# Nanobody variants against the nickel incorporation protein HypA

A tyrosine near the end of a helix marks one edge of the site examined here on HypA, a hydrogenase nickel incorporation protein from Bacillota. The site spans that helix, a neighbouring strand and nearby loops. All structures and outcomes below were computational predictions, and none was checked by experiment.

Target sequence: MHDTYLLNKIAQSLKELCQEYKLKKIEAFTLVVNHHSHVNEESLREHLEIHSKECIGDALRIKLQREDIEEQTAIIHSLQGETFEL

Starting nanobody (VHH) sequence: EVQLVESGGGLVQPGGSLTLSCAASGFTISSMNMAWYRQAPGKKRELVAGISRDGIIIYMDSVKGRFTISRDNAKNSVYLQMNSLRAEDTAVYYCAATSAGTTHKFYWGQGTLVTVSS

Predicted complex (target, then binder):
Amino acid sequence: MHDTYLLNKIAQSLKELCQEYKLKKIEAFTLVVNHHSHVNEESLREHLEIHSKECIGDALRIKLQREDIEEQTAIIHSLQGETFEL
Amino acid sequence: EVQLVESGGGLVQPGGSLTLSCAASGFTISSMNMAWYRQAPGKKRELVAGISRDGIIIYMDSVKGRFTISRDNAKNSVYLQMNSLRAEDTAVYYCAATSAGTTHKFYWGQGTLVTVSS
């Protein structure tokens, strides 16, 4: 429930990735968090819609996996989105 | 002066492993987003893996499960552990640092060549 700190980190990292990779909108990704994390798909989607709306697509698809990684970190992979031309 | 210096590239057989290192000088990586990119002959430079200043890690699908990015802020260095190497991993690998915020400064290393061949 109180993973607002981690949610903020994820949102900021996705926003910065959009800028670096020149993505128009993120359409899908897989997120890996620790087994004990309170981050879930619903809370993540709500957080992104509030704080990273310009960076996500209307039909954002999130796949959440839990693995034995460090707390307060996350791994993002399987990122899909449109890129800016040139 | 600002530098990123990669090392650890070389010739390796398929299935082998290499560890790439990137040492930064002239700035402190602790506030920087760090990444490894690669460029194969005739292809555009592509992101391989990134690690944000806040510890969020990103892997591209082609390397997920085989490569591990890490940072050591005390040594001002970033690493890429590459396992289960394949021929398609052959490329020049570049360390990159980007500032957070509005400047969007990119710093690039000179690159280190990784060749995966029988």

Residues were numbered sequentially along each chain, not by an antibody scheme. In the starting model, binder CDR2 residues I57 and Y59 paired with the backbone of the target strand, while binder N33, S52 and R53 made polar contacts with the helix. Each design was made from the current lead, initially this starting sequence, and compared with it.

## I56->Y

Introducing I56->Y was predicted to lower binding to the target. In CDR2, I56 had sat between the target's helix (K9, I10, S13) and its strand region (T73, A74, I76). With tyrosine, the binder could not be placed reliably, suggesting that the ring was too bulky for this groove. I56 was retained.

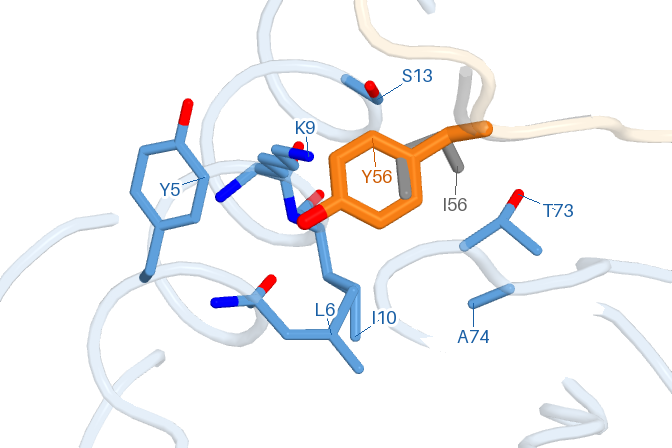
I56->Y overlaid on the earlier pose near target K9, I10, S13 and A74, with the old side chain gray, the new one orange and target residues blue. Throughout, dashed lines are the polar contacts of just the one model drawn; the text goes by what most predictions agree on, which may be fewer bonds.

## N33->D

Following N33->D, the binder was expected to bind much less tightly. N33 in CDR1 had formed a hydrogen bond with target E16, and the variant had no dependable binding mode. Aspartate probably both removed the hydrogen-bond donor and set a negative charge against the glutamate. The mutation was discarded.

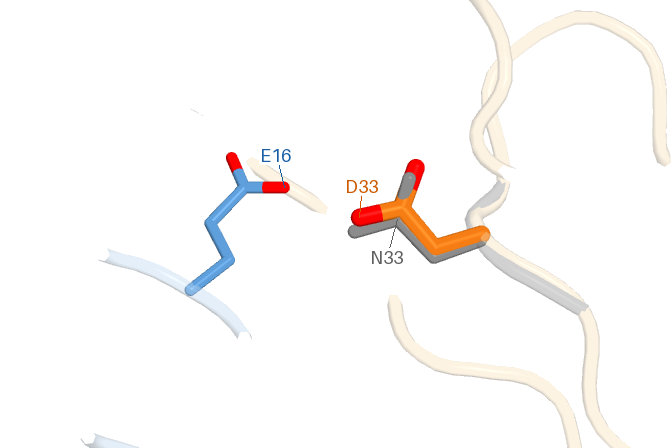
N33->D overlaid on the earlier pose beside target E16.

## Y59->Q + T98->Y

For this binder, Y59->Q + T98->Y helped predicted binding. In CDR2, Q59 kept the backbone hydrogen bond to target I76, while its packing moved from target I75 to H77. In CDR3, Y98 rested against target E20, which threonine had only grazed. Binder A100 gained contact with target E16, although hydrogen bonds from binder Y37 to target E20 and from binder D61 to the target S78 backbone were lost. Neither mutation could be credited alone, and the double mutant became the current lead.

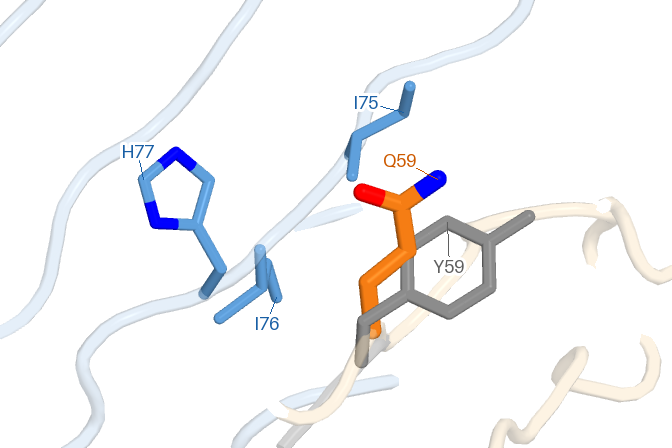
Y59->Q with target I75, I76 and H77.

## A100->V + F106->N

Introducing A100->V + F106->N left predicted binding essentially intact. Both CDR3 positions loosened: V100 only brushed target E16 and E20, whereas alanine had packed against E16, and N106 lost the phenylalanine's contact with E20. New contacts from binder A35, Y37 and K44 to target Y21, L86 and E85, respectively, may have compensated. The pair was not carried forward.

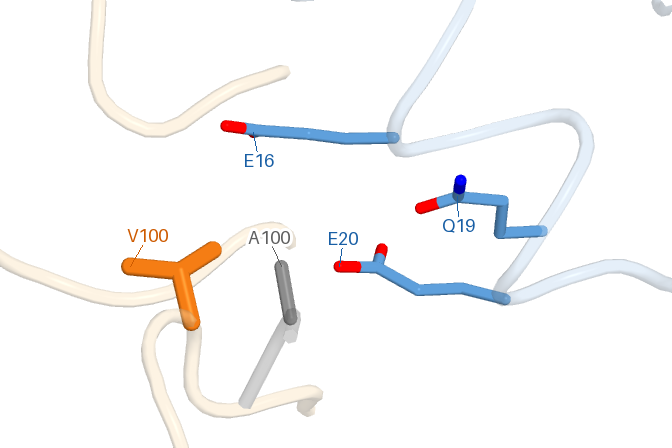
A100->V with target E16, Q19 and E20.

## I56->R

Following I56->R, the binder was predicted to hold the target far less tightly. Isoleucine had filled the space between the target's helix and strand, but arginine yielded no trustworthy arrangement of the complex. A long, positively charged side chain presumably suited neither the nonpolar target residues I10 and A74 nor the nearby K9. The current lead stood.

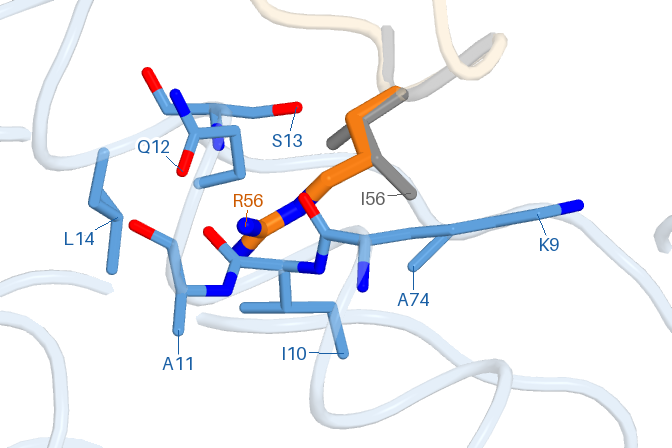
I56->R overlaid on the earlier pose among target K9, I10, S13, L14 and A74.

## I56->T

For this binder, I56->T severely hindered modelled binding. The isoleucine's contacts across the target groove gave way to an uncertain placement of the whole binder. Threonine is also beta-branched but is smaller and polar, so branching alone seemed insufficient without the hydrophobic bulk. The mutation was rejected.

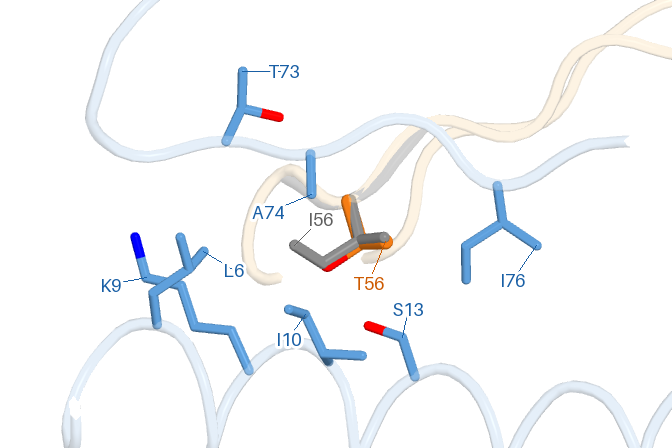
I56->T overlaid on the earlier pose near target K9, I10, S13, A74 and I76.

## H104->N

Introducing H104->N was expected to leave binding about the same. H104 in CDR3 had leaned on target Q19, whereas asparagine made no lasting contact. Binder D61 meanwhile regained its hydrogen bond to the backbone of target S78. The histidine contact appeared dispensable, but with no advantage to the change, H104 stayed.

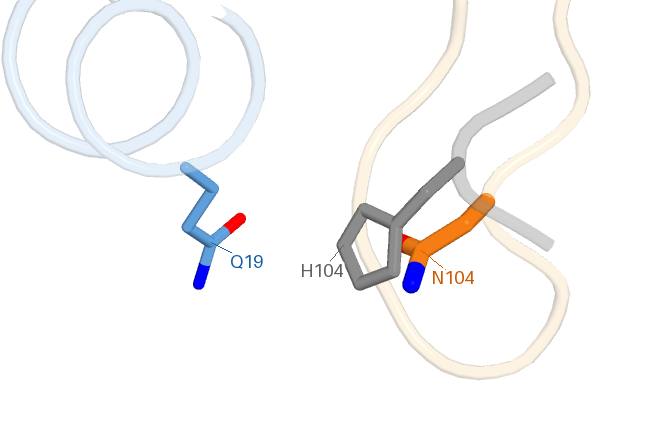
H104->N beside target Q19.

## D54->W

Following D54->W, the binder was predicted to bind much more tightly. D54 in CDR2 had touched only target K9, but tryptophan lay along the target helix against K9, Q12, S13 and E16. Binder S52 also gained packing against target S13. Although these helix residues are polar, their side-chain carbons probably offered a broad surface for the flat indole ring. This design became the current lead.

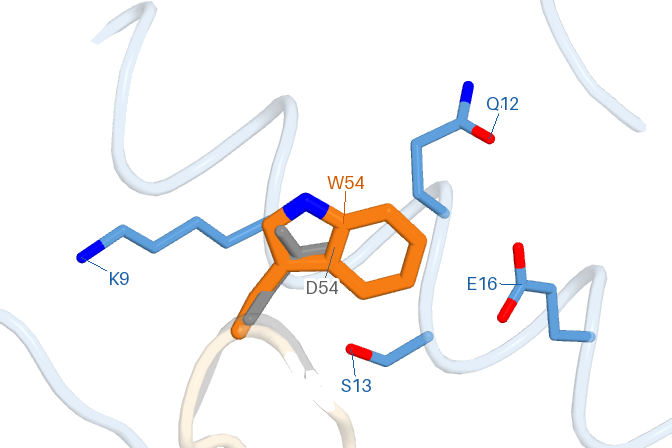
D54->W with target K9, Q12, S13 and E16.

## I57->M

For this binder, I57->M was computed to be binding-neutral. Methionine at this CDR2 position preserved the packing against target I75 and the backbone hydrogen bond to target I76, though not the one to A74. Because strand pairing uses main-chain atoms, a different hydrophobic side chain was plausibly easy to accommodate. The current lead kept I57.

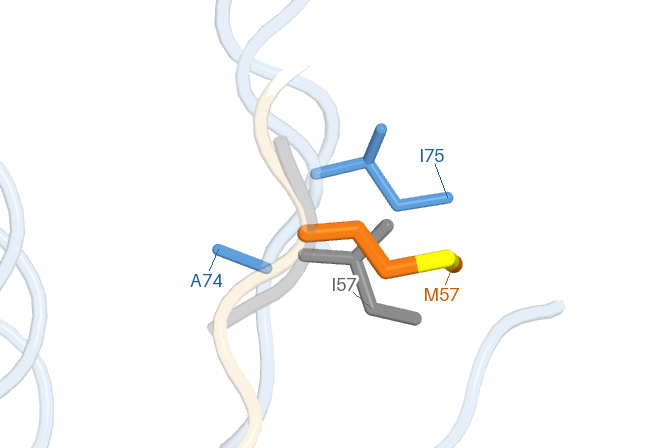
I57->M with target A74 and I75.

## I56->T in the W54 background

Introducing I56->T, now alongside W54, sharply lowered predicted binding. I56 had still bridged the target's helix and strand, and with threonine the complex again could not be modelled with confidence. The tryptophan's added contacts apparently could not make up for a poorly filled groove, and I56 remained.

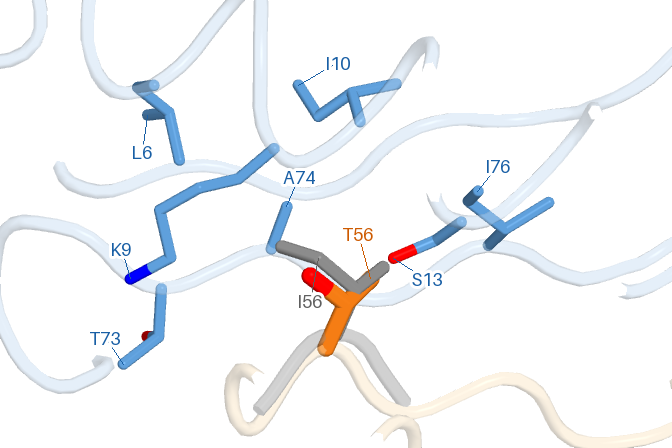
I56->T with target L6, K9, I10, S13, T73, A74 and I76.

## N33->G + I57->M

Following N33->G + I57->M, the binder was expected to bind less tightly. Glycine lost the CDR1 hydrogen bond to target E16. M57 maintained the backbone pairing with target A74 and I76 and the contact with I75, and binder K64 came to rest against target H77. Since I57->M alone had been neutral in the same lead, the decline most likely arose from removing the N33 amide. Neither mutation was kept.

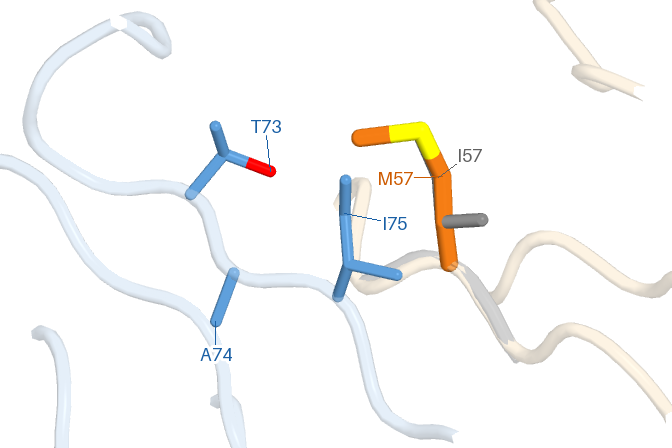
I57->M with target T73, A74 and I75.

## I56->T + I58->N

For this binder, I56->T + I58->N greatly hindered predicted binding. Binder I56 had occupied the groove near target I10, and its CDR2 neighbour I58 had lain against target L17 and I76. Neither polar replacement held a stable contact, and the binder adopted a different pose. I56->T alone had already caused a large drop, so the share due to I58->N was unresolved. The current lead was unchanged.

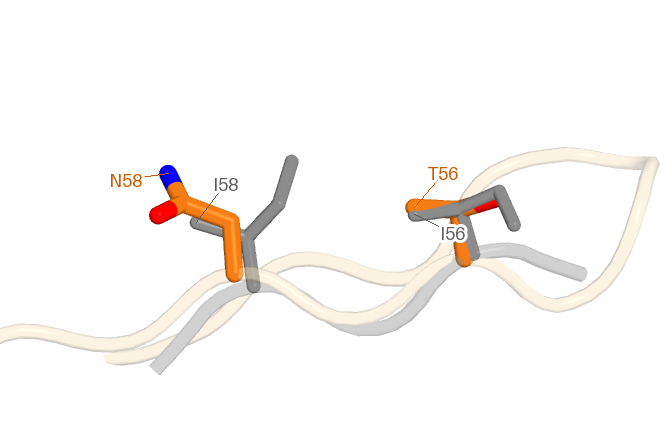
I56->T + I58->N with the old binder overlaid on the new pose, where no target residue was close enough to draw.

## Y98->T

Introducing Y98->T, which restored the starting CDR3 residue, raised predicted binding. Tyrosine had simply packed against target E20, whereas threonine hydrogen-bonded to E20 and touched both E20 and Y21. Binder N33 gained packing against target L17 and E20, and binder I58 reached target L79. Contacts from binder I56 to target I76 and from binder A100 to target E16 were lost.

The smaller residue may have let the binder settle closer to the end of the helix. The result also hinted that Q59 had driven the earlier joint gain, although the intervening arrival of W54 left this uncertain. The design became the current lead.

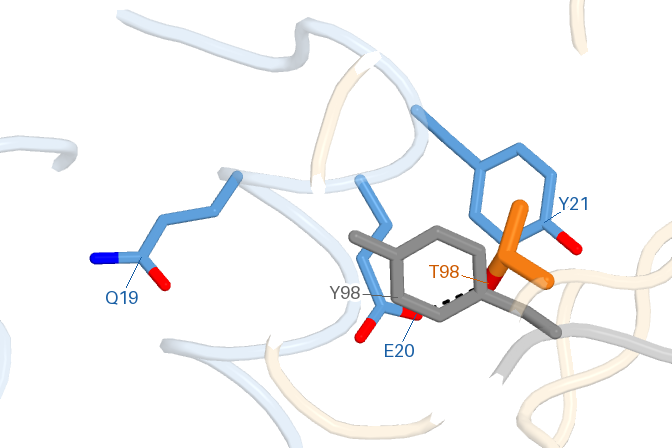
Y98->T with target Q19, E20 and Y21.

## W54->N + H104->E

Following W54->N + H104->E, modelled binding was far weaker. N54 retained only target K9 from the tryptophan's helix contacts, while binder position 104 had no persistent partner before or after. Binder N33 lost contacts with target L17 and Y21, binder Y37 and L47 engaged Y21 as A35 left it, and binder I56 regained target I76. Loss of the indole was the likelier cause, but an effect of the new charge at 104 could not be excluded. Both mutations were dropped.

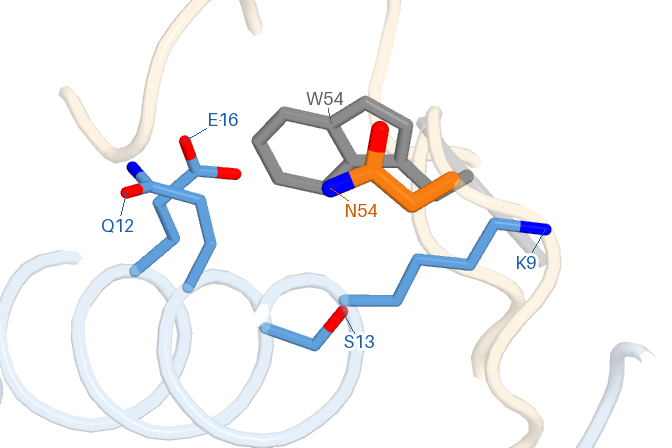
W54->N with target K9, Q12, S13 and E16.

## I58->R

For this binder, I58->R was predicted to hinder binding strongly. I58 had nestled among target L17, I76 and L79. Arginine found no consistent partner, and the binder docked differently, probably because this hydrophobic patch could not accommodate a long, charged side chain. I58 was retained.

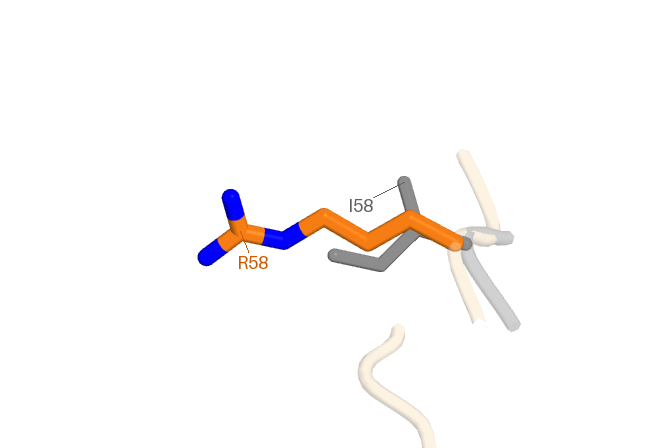
I58->R with the old binder overlaid on the new pose and no target residue near enough to show.

## W54->T

Introducing W54->T substantially lowered computed binding. Threonine formed a hydrogen bond with target S13 but gave up the packing along K9, Q12, S13 and E16. This single mutation supported the inference that broad coverage of the helix mattered more here than a local polar contact. W54 was kept.

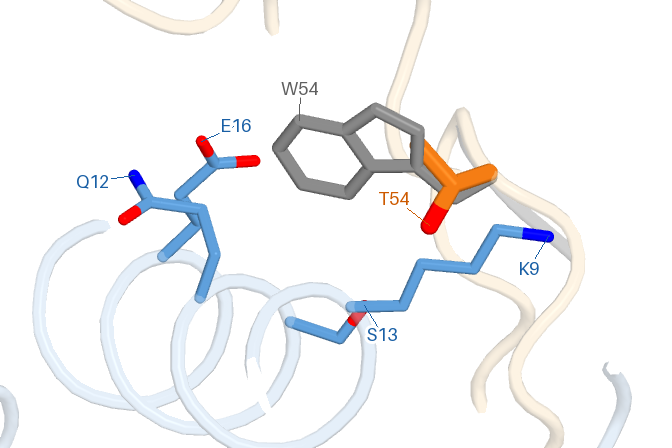
W54->T with target K9, Q12, S13 and E16.

## Final design: D54->W + Y59->Q

The best design overall was the one obtained with Y98->T, and it differed from the start only by D54->W + Y59->Q. Its interface was modelled with confidence, and its predicted binding was far better than that of the starting nanobody.

Final sequence: EVQLVESGGGLVQPGGSLTLSCAASGFTISSMNMAWYRQAPGKKRELVAGISRWGIIIQMDSVKGRFTISRDNAKNSVYLQMNSLRAEDTAVYYCAATSAGTTHKFYWGQGTLVTVSS

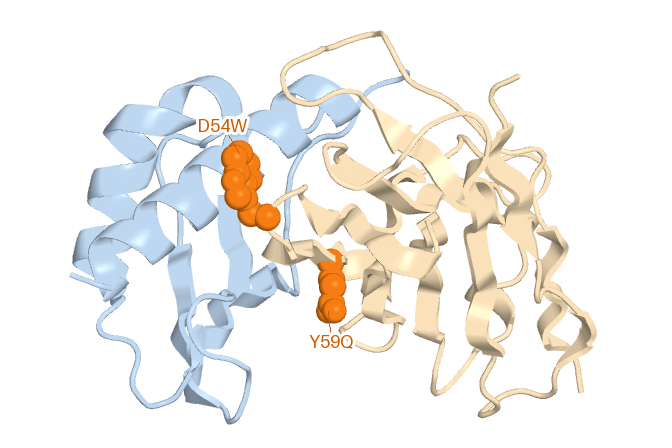
The whole final complex, with the target pale blue, the binder pale orange and the side chains that differ from the start as orange spheres.

## What the predictions favored against HypA

The predictions favored an interface built around CDR2. Binder positions 57 and 59 paired with the target strand through their backbones, with isoleucine or methionine tolerated at 57 and glutamine present at 59 in the best design. Isoleucines at binder positions 56 and 58 filled the hydrophobic space between strand and helix, and a large aromatic residue, tryptophan, covered the helix from position 54.

Farther along the helix, the models preferred compact, neutral hydrogen-bonding residues: binder N33 facing target E16 and E20, and binder T98 beside target E20 and Y21. Binder positions 100, 104 and 106 appeared more permissive in the backgrounds where they were tested without a change at 54.

The predictions argued against tyrosine, threonine or arginine at binder position 56, arginine at 58, small polar residues at 54, and aspartate or probably glycine at 33. With W54 in place, they also disfavored a bulky tyrosine at 98.